# Designing a minibinder for a MarR family regulator

The target is a MarR family transcriptional regulator from Acetobacteraceae.

Target sequence: MSGLRVPRDAPGQAHLYLREEQIRQTYEAMLLAWRELGATCEPLQREYGLGAAHHRVLFLVSTHQGLTMSDLLRRLNITKQSLNRVLQDLMARGLLEQRADRHDRRLKRLHLTVQGGAIEEELFASLRDRMTSAYRAAGGQAVEGFRRVLATLQGEETSS

Starting binder sequence: NELEKIKRQAASAFRYFYRRADEIEERLEEDPDDEVAKKEMKELKKVFKKAVKKYRKQLKEALQ

Backbone model:
């Protein structure tokens, strides 16, 4: 290799996390981690006759009492038809209810019933145990980095 | 272990019931004739009794 050759770039991937292979591995890790969280909840979901979509609605309404249909659509990124089917099923089971907004009675806000809240708490307890175990094993700096990456990914999806 | 997991889950459920009861009691203090709050408290007591039964059963099974 004489000085007549154009040098190849120094490893332009001094940041290992930016290499194609690492990005692909991280994306797969996210898919598998999501699968493991779902598997954690699946036995109890089956016990209550609830699907994953029902659980996600219960979780969001528990976390954000008074969400509207539009709020849920934005957070779930599913069709209105699909969400309506899940909401009707949850209401028929007595787990979810609509209340008119105090200031605009045409606006319906979603709340968990007492039974719906109790079921959601039981479902979330399993997730809490799994996530807490992972956080303790990974450590606080890893958790902070993980949350930062997640927040950045969510911001890219909220444009328009 | 299994027993400790069941205890943690029971504690989490009881915290939910406590929080919910406090919220309903606050509404009844503001309006003692709040029929919705009265109905919710009756439902809370019923759901709580079912939860206690469920966790007792799980604890018995874990202790065998």
């Amino acid at each position: 290799m004489s000085g007549l050759r154009v040098p190849r770039d120094a490893p332009g991937q001094a940041h290992l996390y930016l290499r194609e292979e690492q990005i692909r591995q991280t994306y797969e890790a996210m898919l598998l981690a999501w699968r493991e969280l779902g598997a954690t909840c699946e036995p109890l979901q089956r016990e209550y006759g609830l699907g994953a979509a029902h659980h996600r609605v219960l979780f969001l309404v528990s976390t954000h009492q008074g969400l509207t249909m539009s709020d849920l659509l934005r957070r779930l990124n599913i069709t209105k038809q699909s969400l309506n089917r899940v909401l009707q099923d949850l209401m028929a089971r007595g787990l979810l209810e609509q209340r008119a907004d105090r200031h605009d009675r045409r606006l319906k806000r979603l709340h968990l019933t007492v039974q719906g809240g109790a079921i959601e708490e039981e479902l979330f307890a399993s997730l809490r145990d799994r996530m807490t175990s992972a956080y303790r094993a990974a450590g606080g700096q890893a958790v902070e980095g993980f949350r930062r990456v997640l927040a950045t990914l969510q911001g890219e999806e909220t444009s328009s | 272990n299994e027993l400790e997991k069941i205890k943690r889950q029971a504690a989490s459920a009881f915290r939910y019931f406590y929080r919910r009861a406090d919220e309903i009691e606050e509404r009844l203090e503001e309006d003692p004739d709040d029929e919705v709050a009265k109905k919710e408290m009756k439902e809370l007591k019923k759901v709580f009794k079912k939860a206690v039964k469920k966790y007792r059963k799980q604890l018995k099974e874990a202790l065998q």

All structures and changes in binding described here are computational predictions, not measurements.

## Contacts along both helices

What happens when R8L, Q9E, E43A and V47D are made together? In the binder's first helix, Arg8 forms a salt bridge with the target's Asp129, and Gln9 grazes Ala125 and Ser126. In the second, Glu43 and Val47 rest against the target's Val114, with Val47 also reaching Gln115.

This mutant is predicted to bind more weakly, and it cannot be placed reliably on the target. Losing a salt bridge or putting a charge beside nonpolar Val114 could each be costly, but the mutations cannot be judged separately. The starting design remains the current lead.

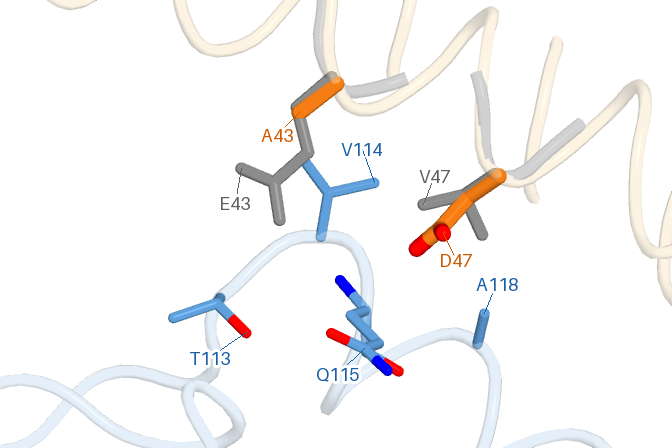
V47D and E43A, laid onto the earlier pose near the target's Val114 and Gln115, with old side chains gray, new ones orange and target residues blue. Here and below, any dashes link polar atoms that lie close in one sampled model; the text counts only contacts that most of the models share.

The binder's Lys39, in the second helix, has no lasting contact with the target. Does K39R, which keeps the positive charge, make a difference?

The mutant is a better predicted binder and becomes the current lead. Arg39 forms a salt bridge with Glu97 on a target strand, and the neighboring Glu40 now lies against the target's Val114. Arginine's longer reach and broad charged tip probably let it meet a carboxylate that lysine misses.

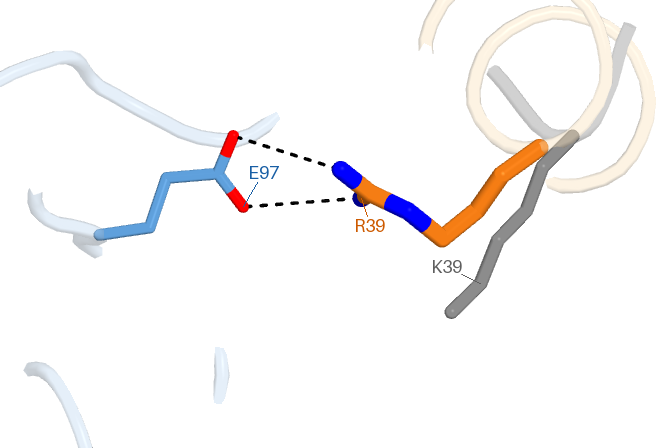
K39R beside the target's Glu97.

What about K5Q, which removes a positive charge from an early binder residue that only brushes the target's Asp129?

It is predicted to be harmless, with no real gain either, so the current lead keeps Lys5. Glutamine brushes Asp129 just as lysine does, suggesting that this contact is too marginal for charge to matter much.

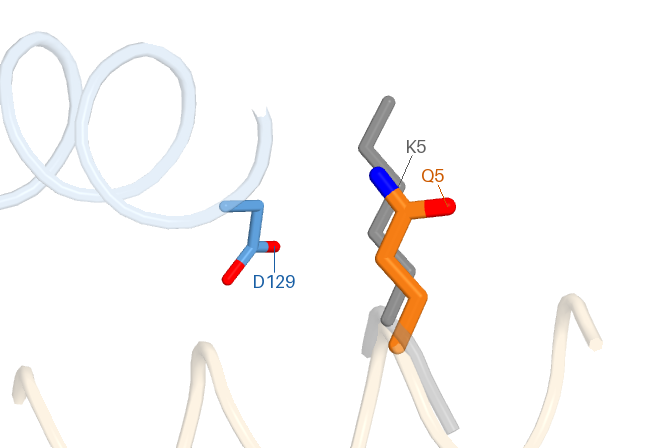
K5Q near the target's Asp129.

How does the binder respond to Q9Y, F17L, V36E and F48Y in combination? Its Gln9 lies at the edge of the target's Ala125, Ser126 and Asp129, while Phe17 presses against Ala118. In the second helix, Val36 skims the target's Arg99 and Phe48 makes no persistent contact.

Predicted binding is weaker, and the set is dropped. The binder adopts a different pose, with Tyr9 against the target's Gln115 and Ala118, Leu17 just reaching Val114, and neither Glu36 nor Tyr48 engaged. A new ring at position 9 and a lost ring at 17 may favor this rearrangement, though neither is tested alone.

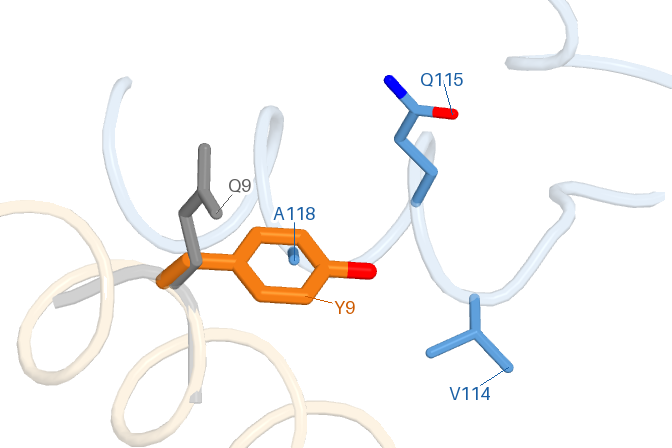
Q9Y with the target's Val114, Gln115 and Ala118, the old binder laid onto the new pose.

## The binder's first helix

Can D22K, a charge reversal at a binder position with no regular target contact, affect the outcome?

The mutant is predicted to bind more tightly, and Lys22 joins Arg39 in the current lead. The lysine makes no regular contact either, so the interface does not explain the gain. One possibility is that a less negative binder suits this acidic part of the target.

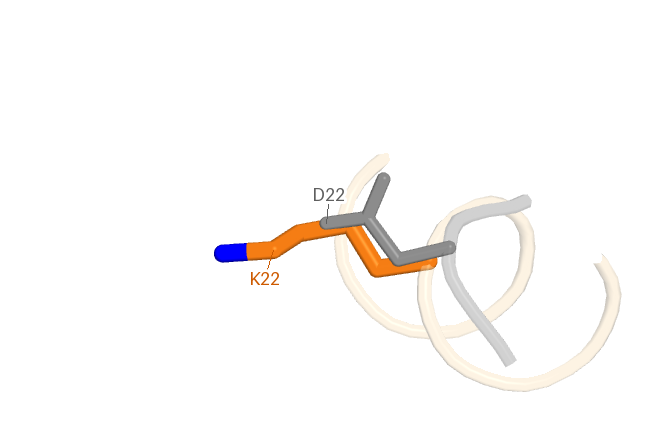
D22K, with no target residue close enough to be drawn.

In the current lead, Gln9 makes only glancing contact with the target's Ser126. What does Q9R do?

It is predicted to be harmful and is not kept. Arg9 gains a salt bridge with the target's Glu122, but the binder's Ser12 loses its hydrogen bond to Glu121. The long side chain may win its partner by disturbing the fit nearby, so a new salt bridge has to be weighed against what it displaces.

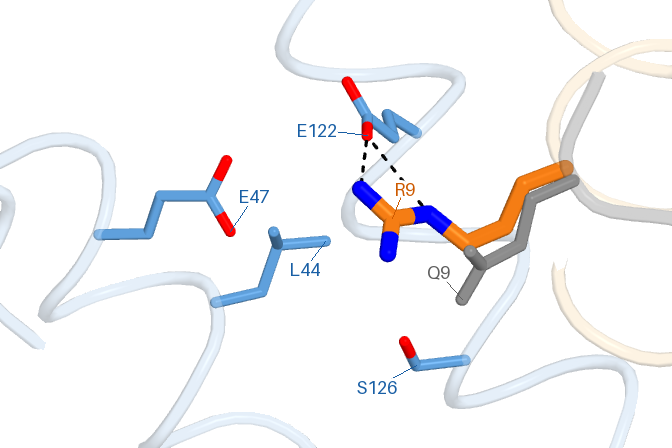
Q9R among the target's Leu44, Glu47, Glu122 and Ser126.

The binder's Phe17 sits against the target's Ala118. How does F17P fare?

This mutant is a far poorer predicted binder, with no dependable docking arrangement, so Phe17 stays. Proline lacks the backbone NH needed for helical hydrogen bonding and tends to kink a helix. It probably distorts the binding face as well as removing the ring that covers Ala118.

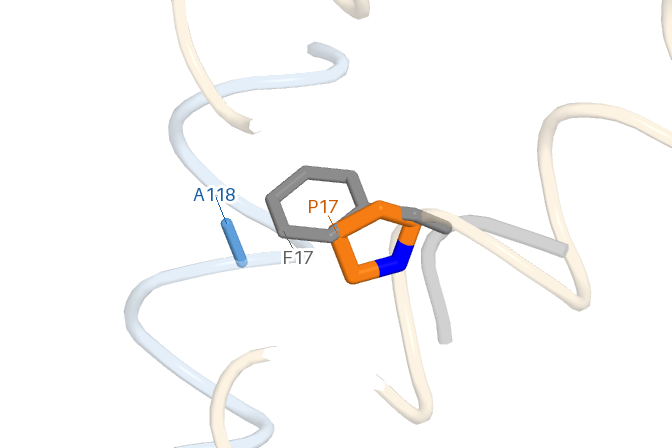
F17P next to the target's Ala118.

What follows from S12A, which takes away the hydroxyl that the binder's Ser12 uses to hydrogen-bond with the target's Glu121 and Arg128?

The mutant is predicted to bind much more weakly and is set aside. The binder shifts to another pose, where Ala12 meets the target's Ala118, Glu121 and Glu122. With the surrounding residues as they are, the serine's hydrogen bonds seem to hold the helix in register.

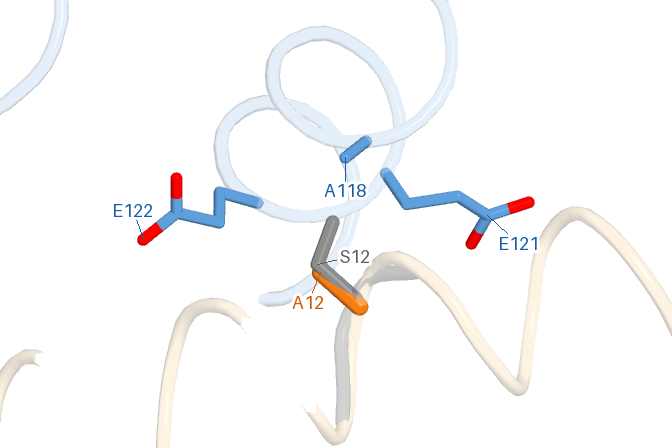
S12A with the target's Ala118, Glu121 and Glu122, the old binder laid onto the new pose.

## Around the target's strands and Val114

The binder's Glu40 forms a salt bridge with the target's Arg99 and touches Val114, but it also sits near the similarly charged Glu97. What is the net effect of E40Y?

The mutation is predicted to be very harmful, leaving the binder without a credible pose, and Glu40 is retained. Tyrosine would remove any repulsion from Glu97, but it gives up the salt bridge and brings a bulky ring. Those costs apparently dominate.

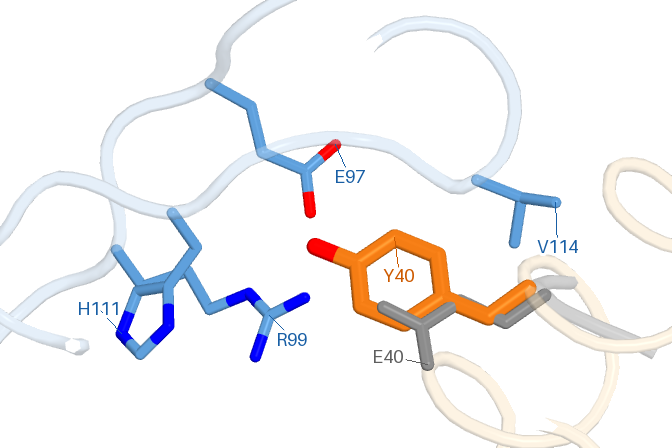
E40Y, laid onto the earlier pose among the target's Glu97, Arg99, His111 and Val114.

What if R15I, R39K, E43Q and L44S arrive together? The binder's Arg15 lies near another positive charge, the target's Arg128, and Arg39 pairs with Glu97. Its Glu43 and Leu44 both contact the target's Val114, and Glu43 also hydrogen-bonds to the backbone of Gln115.

Predicted binding is far weaker, no trustworthy pose emerges, and none of the mutations is kept. R39K undoes an earlier gain, L44S removes nonpolar cover from Val114, and E43Q neutralizes a hydrogen-bond acceptor. Any of these might outweigh relief of the repulsion at Arg128.

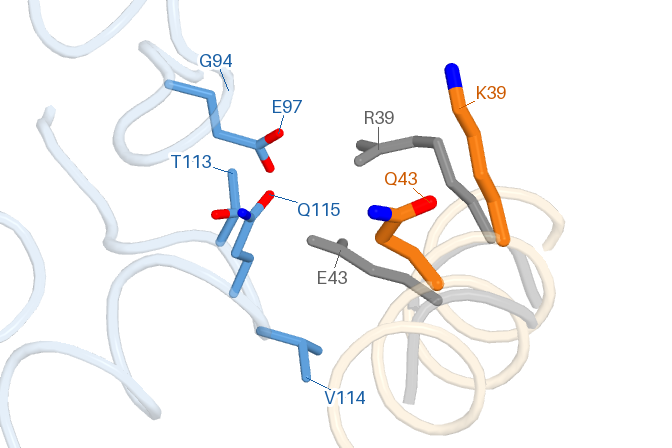
E43Q and R39K, laid onto the earlier pose near the target's Glu97, Val114 and Gln115.

## The interface rim and its polar contacts

Does I6T matter, given that the binder's Ile6, in the first helix, has no sustained contact with the target?

Predicted binding is essentially unchanged, and the current lead keeps Ile6. Threonine also stays clear of the target, which probably explains why a smaller, more polar side chain is tolerated.

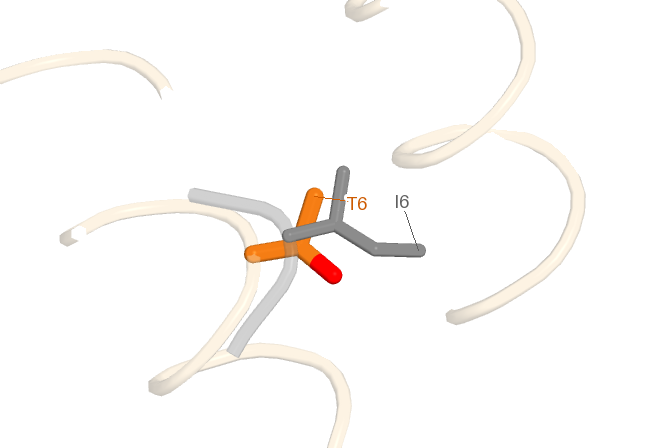
I6T, with no target residue within drawing range.

Farther along the second helix, Lys54 forms salt bridges with the target's Glu47 and Glu122 and a hydrogen bond with Tyr48. Can tyrosine take its place in K54Y?

The mutant is predicted to bind far more weakly, with no convincing placement on the target, so Lys54 stays. Tyrosine can donate a hydrogen bond but offers no positive charge to the glutamates. This acidic site appears to need a flexible, positive side chain.

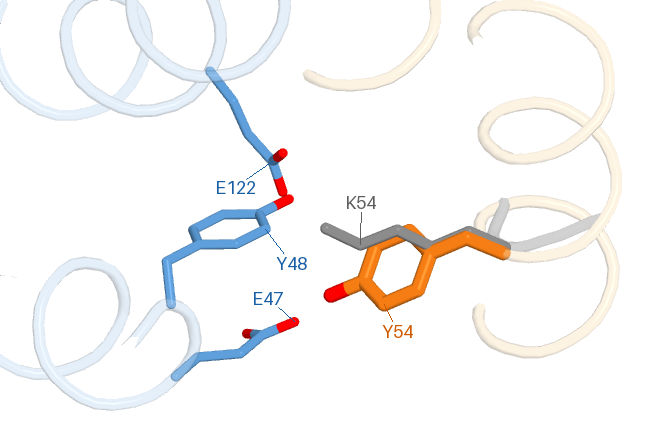
K54Y, laid onto the earlier pose with the target's Glu47, Tyr48 and Glu122.

What does E43A do on its own? The binder's Glu43 lies against the target's Val114 and accepts a hydrogen bond from the backbone of Gln115.

The result is a poorer predicted binder, which is not carried forward. Ala43 hardly reaches Val114 and cannot make the hydrogen bond. These target residues lie at the start of a helix, where exposed backbone NH groups welcome a carboxylate, so Glu43 probably acts as a cap.

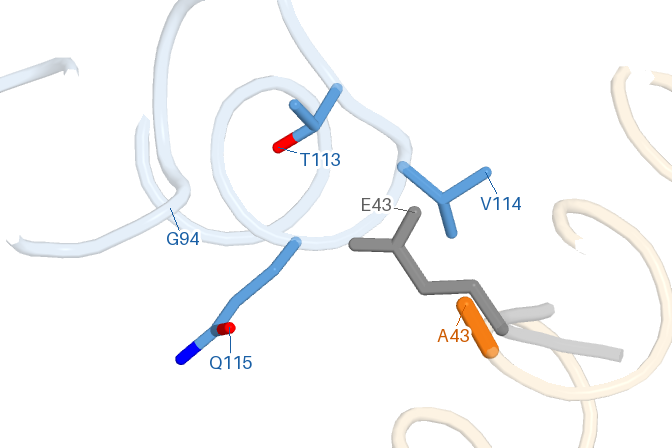
E43A near the target's Thr113, Val114 and Gln115.

How do R8I, S12A, Q58K and L59F work as a group? The binder's Arg8 pairs with the target's Asp129, and Ser12 hydrogen-bonds to Glu121 and Arg128. Gln58 and Leu59, late in the second helix, have no consistent target partners.

This mutant is predicted to bind much more tightly and becomes the current lead, carrying all four mutations. Ile8 nestles against the target's Ala125 and Asp129, Ala12 rests on Glu121, and Lys58 forms a salt bridge with Glu47, while Phe59 stays unengaged. The binder's Gln9, Ala13 and Tyr16 gain contacts with the target's Leu44, Glu122 and Val114, respectively, and its Arg20 no longer sits close to the positive Arg99.

The first helix seems to trade polar links for a snugger fit, perhaps steadied by the new salt bridge on the second. No single mutation can take the credit. S12A alone is predicted to be very harmful, so its effect evidently depends on the mutations around it.

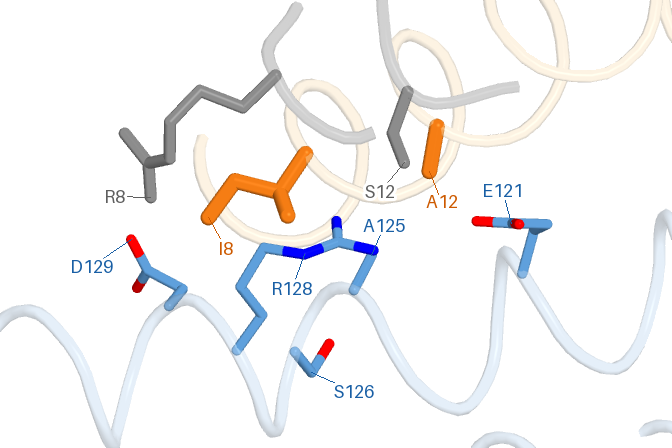
S12A and R8I along the target's Glu121, Ala125, Arg128 and Asp129.

## Where the second helix meets Arg99 and Val114

The binder's Val36 is only just in touch with the target's Arg99. What comes of lengthening it with V36L?

The mutation is predicted to be harmless but no more than that, and Val36 is kept. Leu36 does make fuller contact with Arg99. Touching a flexible, charged side chain at the rim probably buries too little nonpolar surface to matter.

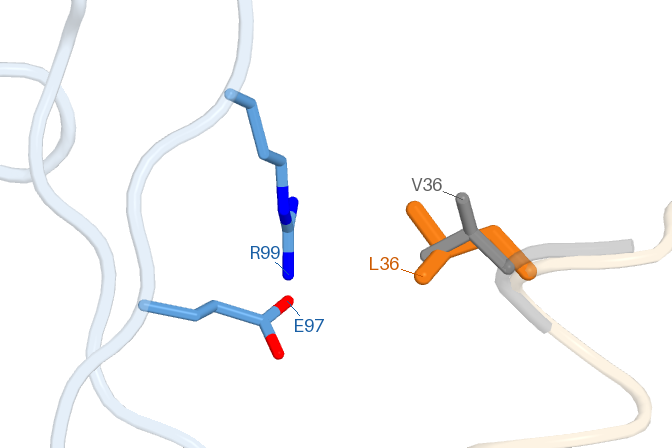
V36L near the target's Glu97 and Arg99.

In the current lead, Glu43 lies against the target's Val114 and hydrogen-bonds to the backbone of both Val114 and Gln115. Can a shorter polar residue do the same job in E43N?

The mutant is predicted to bind more weakly, so Glu43 remains. Asn43 only grazes Val114 and makes neither hydrogen bond. The binder's Tyr16 also loses its hydrogen bond to the Val114 backbone, and Glu40 loses its contact with that residue. As with alanine, the likely problem is a lack of glutamate's reach and charge.

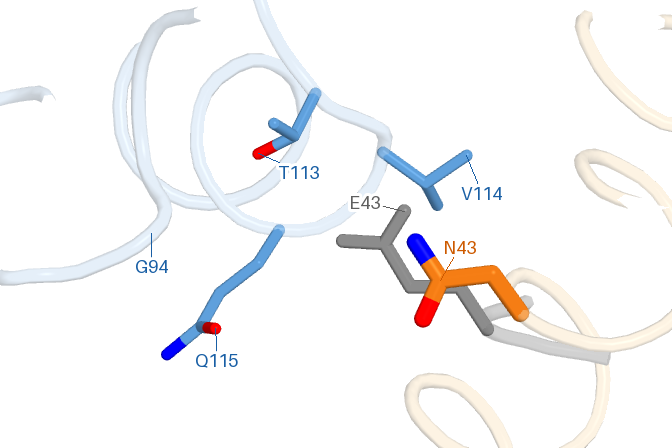
E43N near the target's Thr113, Val114 and Gln115.

## What this target wants from a binder

The best design overall carries R8I, S12A, D22K, K39R, Q58K and L59F. It is predicted to bind far more tightly than the starting design, and its interface is modelled with confidence.

Final binder sequence: NELEKIKIQAAAAFRYFYRRAKEIEERLEEDPDDEVAKREMKELKKVFKKAVKKYRKKFKEALQ

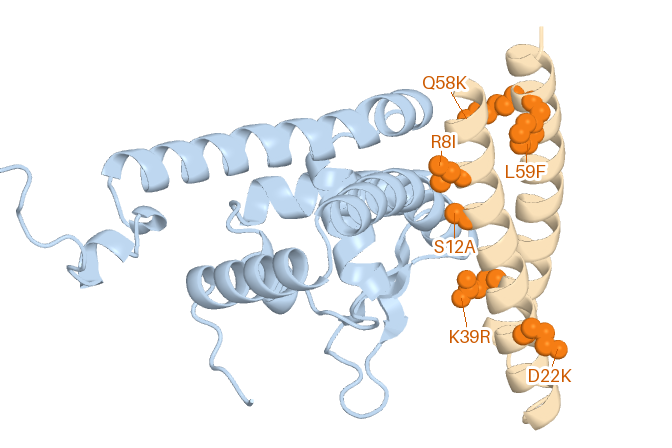
The whole final complex, with the target pale blue, the binder pale orange and side chains that differ from the start as orange spheres.

The predictions favor an unbroken first helix fitted closely along the target helix that runs from Val114 to Asp129. The binder's aromatic Tyr16 and Phe17 cover Ala118, small Ala12 and Ala13 sit against Glu121 and Glu122, and nonpolar Ile8 meets Ala125. Alanine at position 12 is favored only in the company of R8I, Q58K and L59F.

On the second helix, they favor glutamate at position 43 to cap the target's backbone at Val114 and Gln115, with nonpolar Leu44 and Val47 alongside. Matched charges flank this patch. The binder's Arg39 and Glu40 pair with the target's Glu97 and Arg99, while its Lys54 and Lys58 pair with Glu122 and Glu47. Lysine is also preferred at position 22, for reasons the contacts do not reveal.

The predictions argue against proline at binder position 17, arginine at 9, shorter side chains at 43, and tyrosine in place of the charges at 40 or 54. The mutations tried at positions 5, 6 and, on its own, V36L make little predicted difference. An added contact appears most useful when it leaves the neighboring ones intact.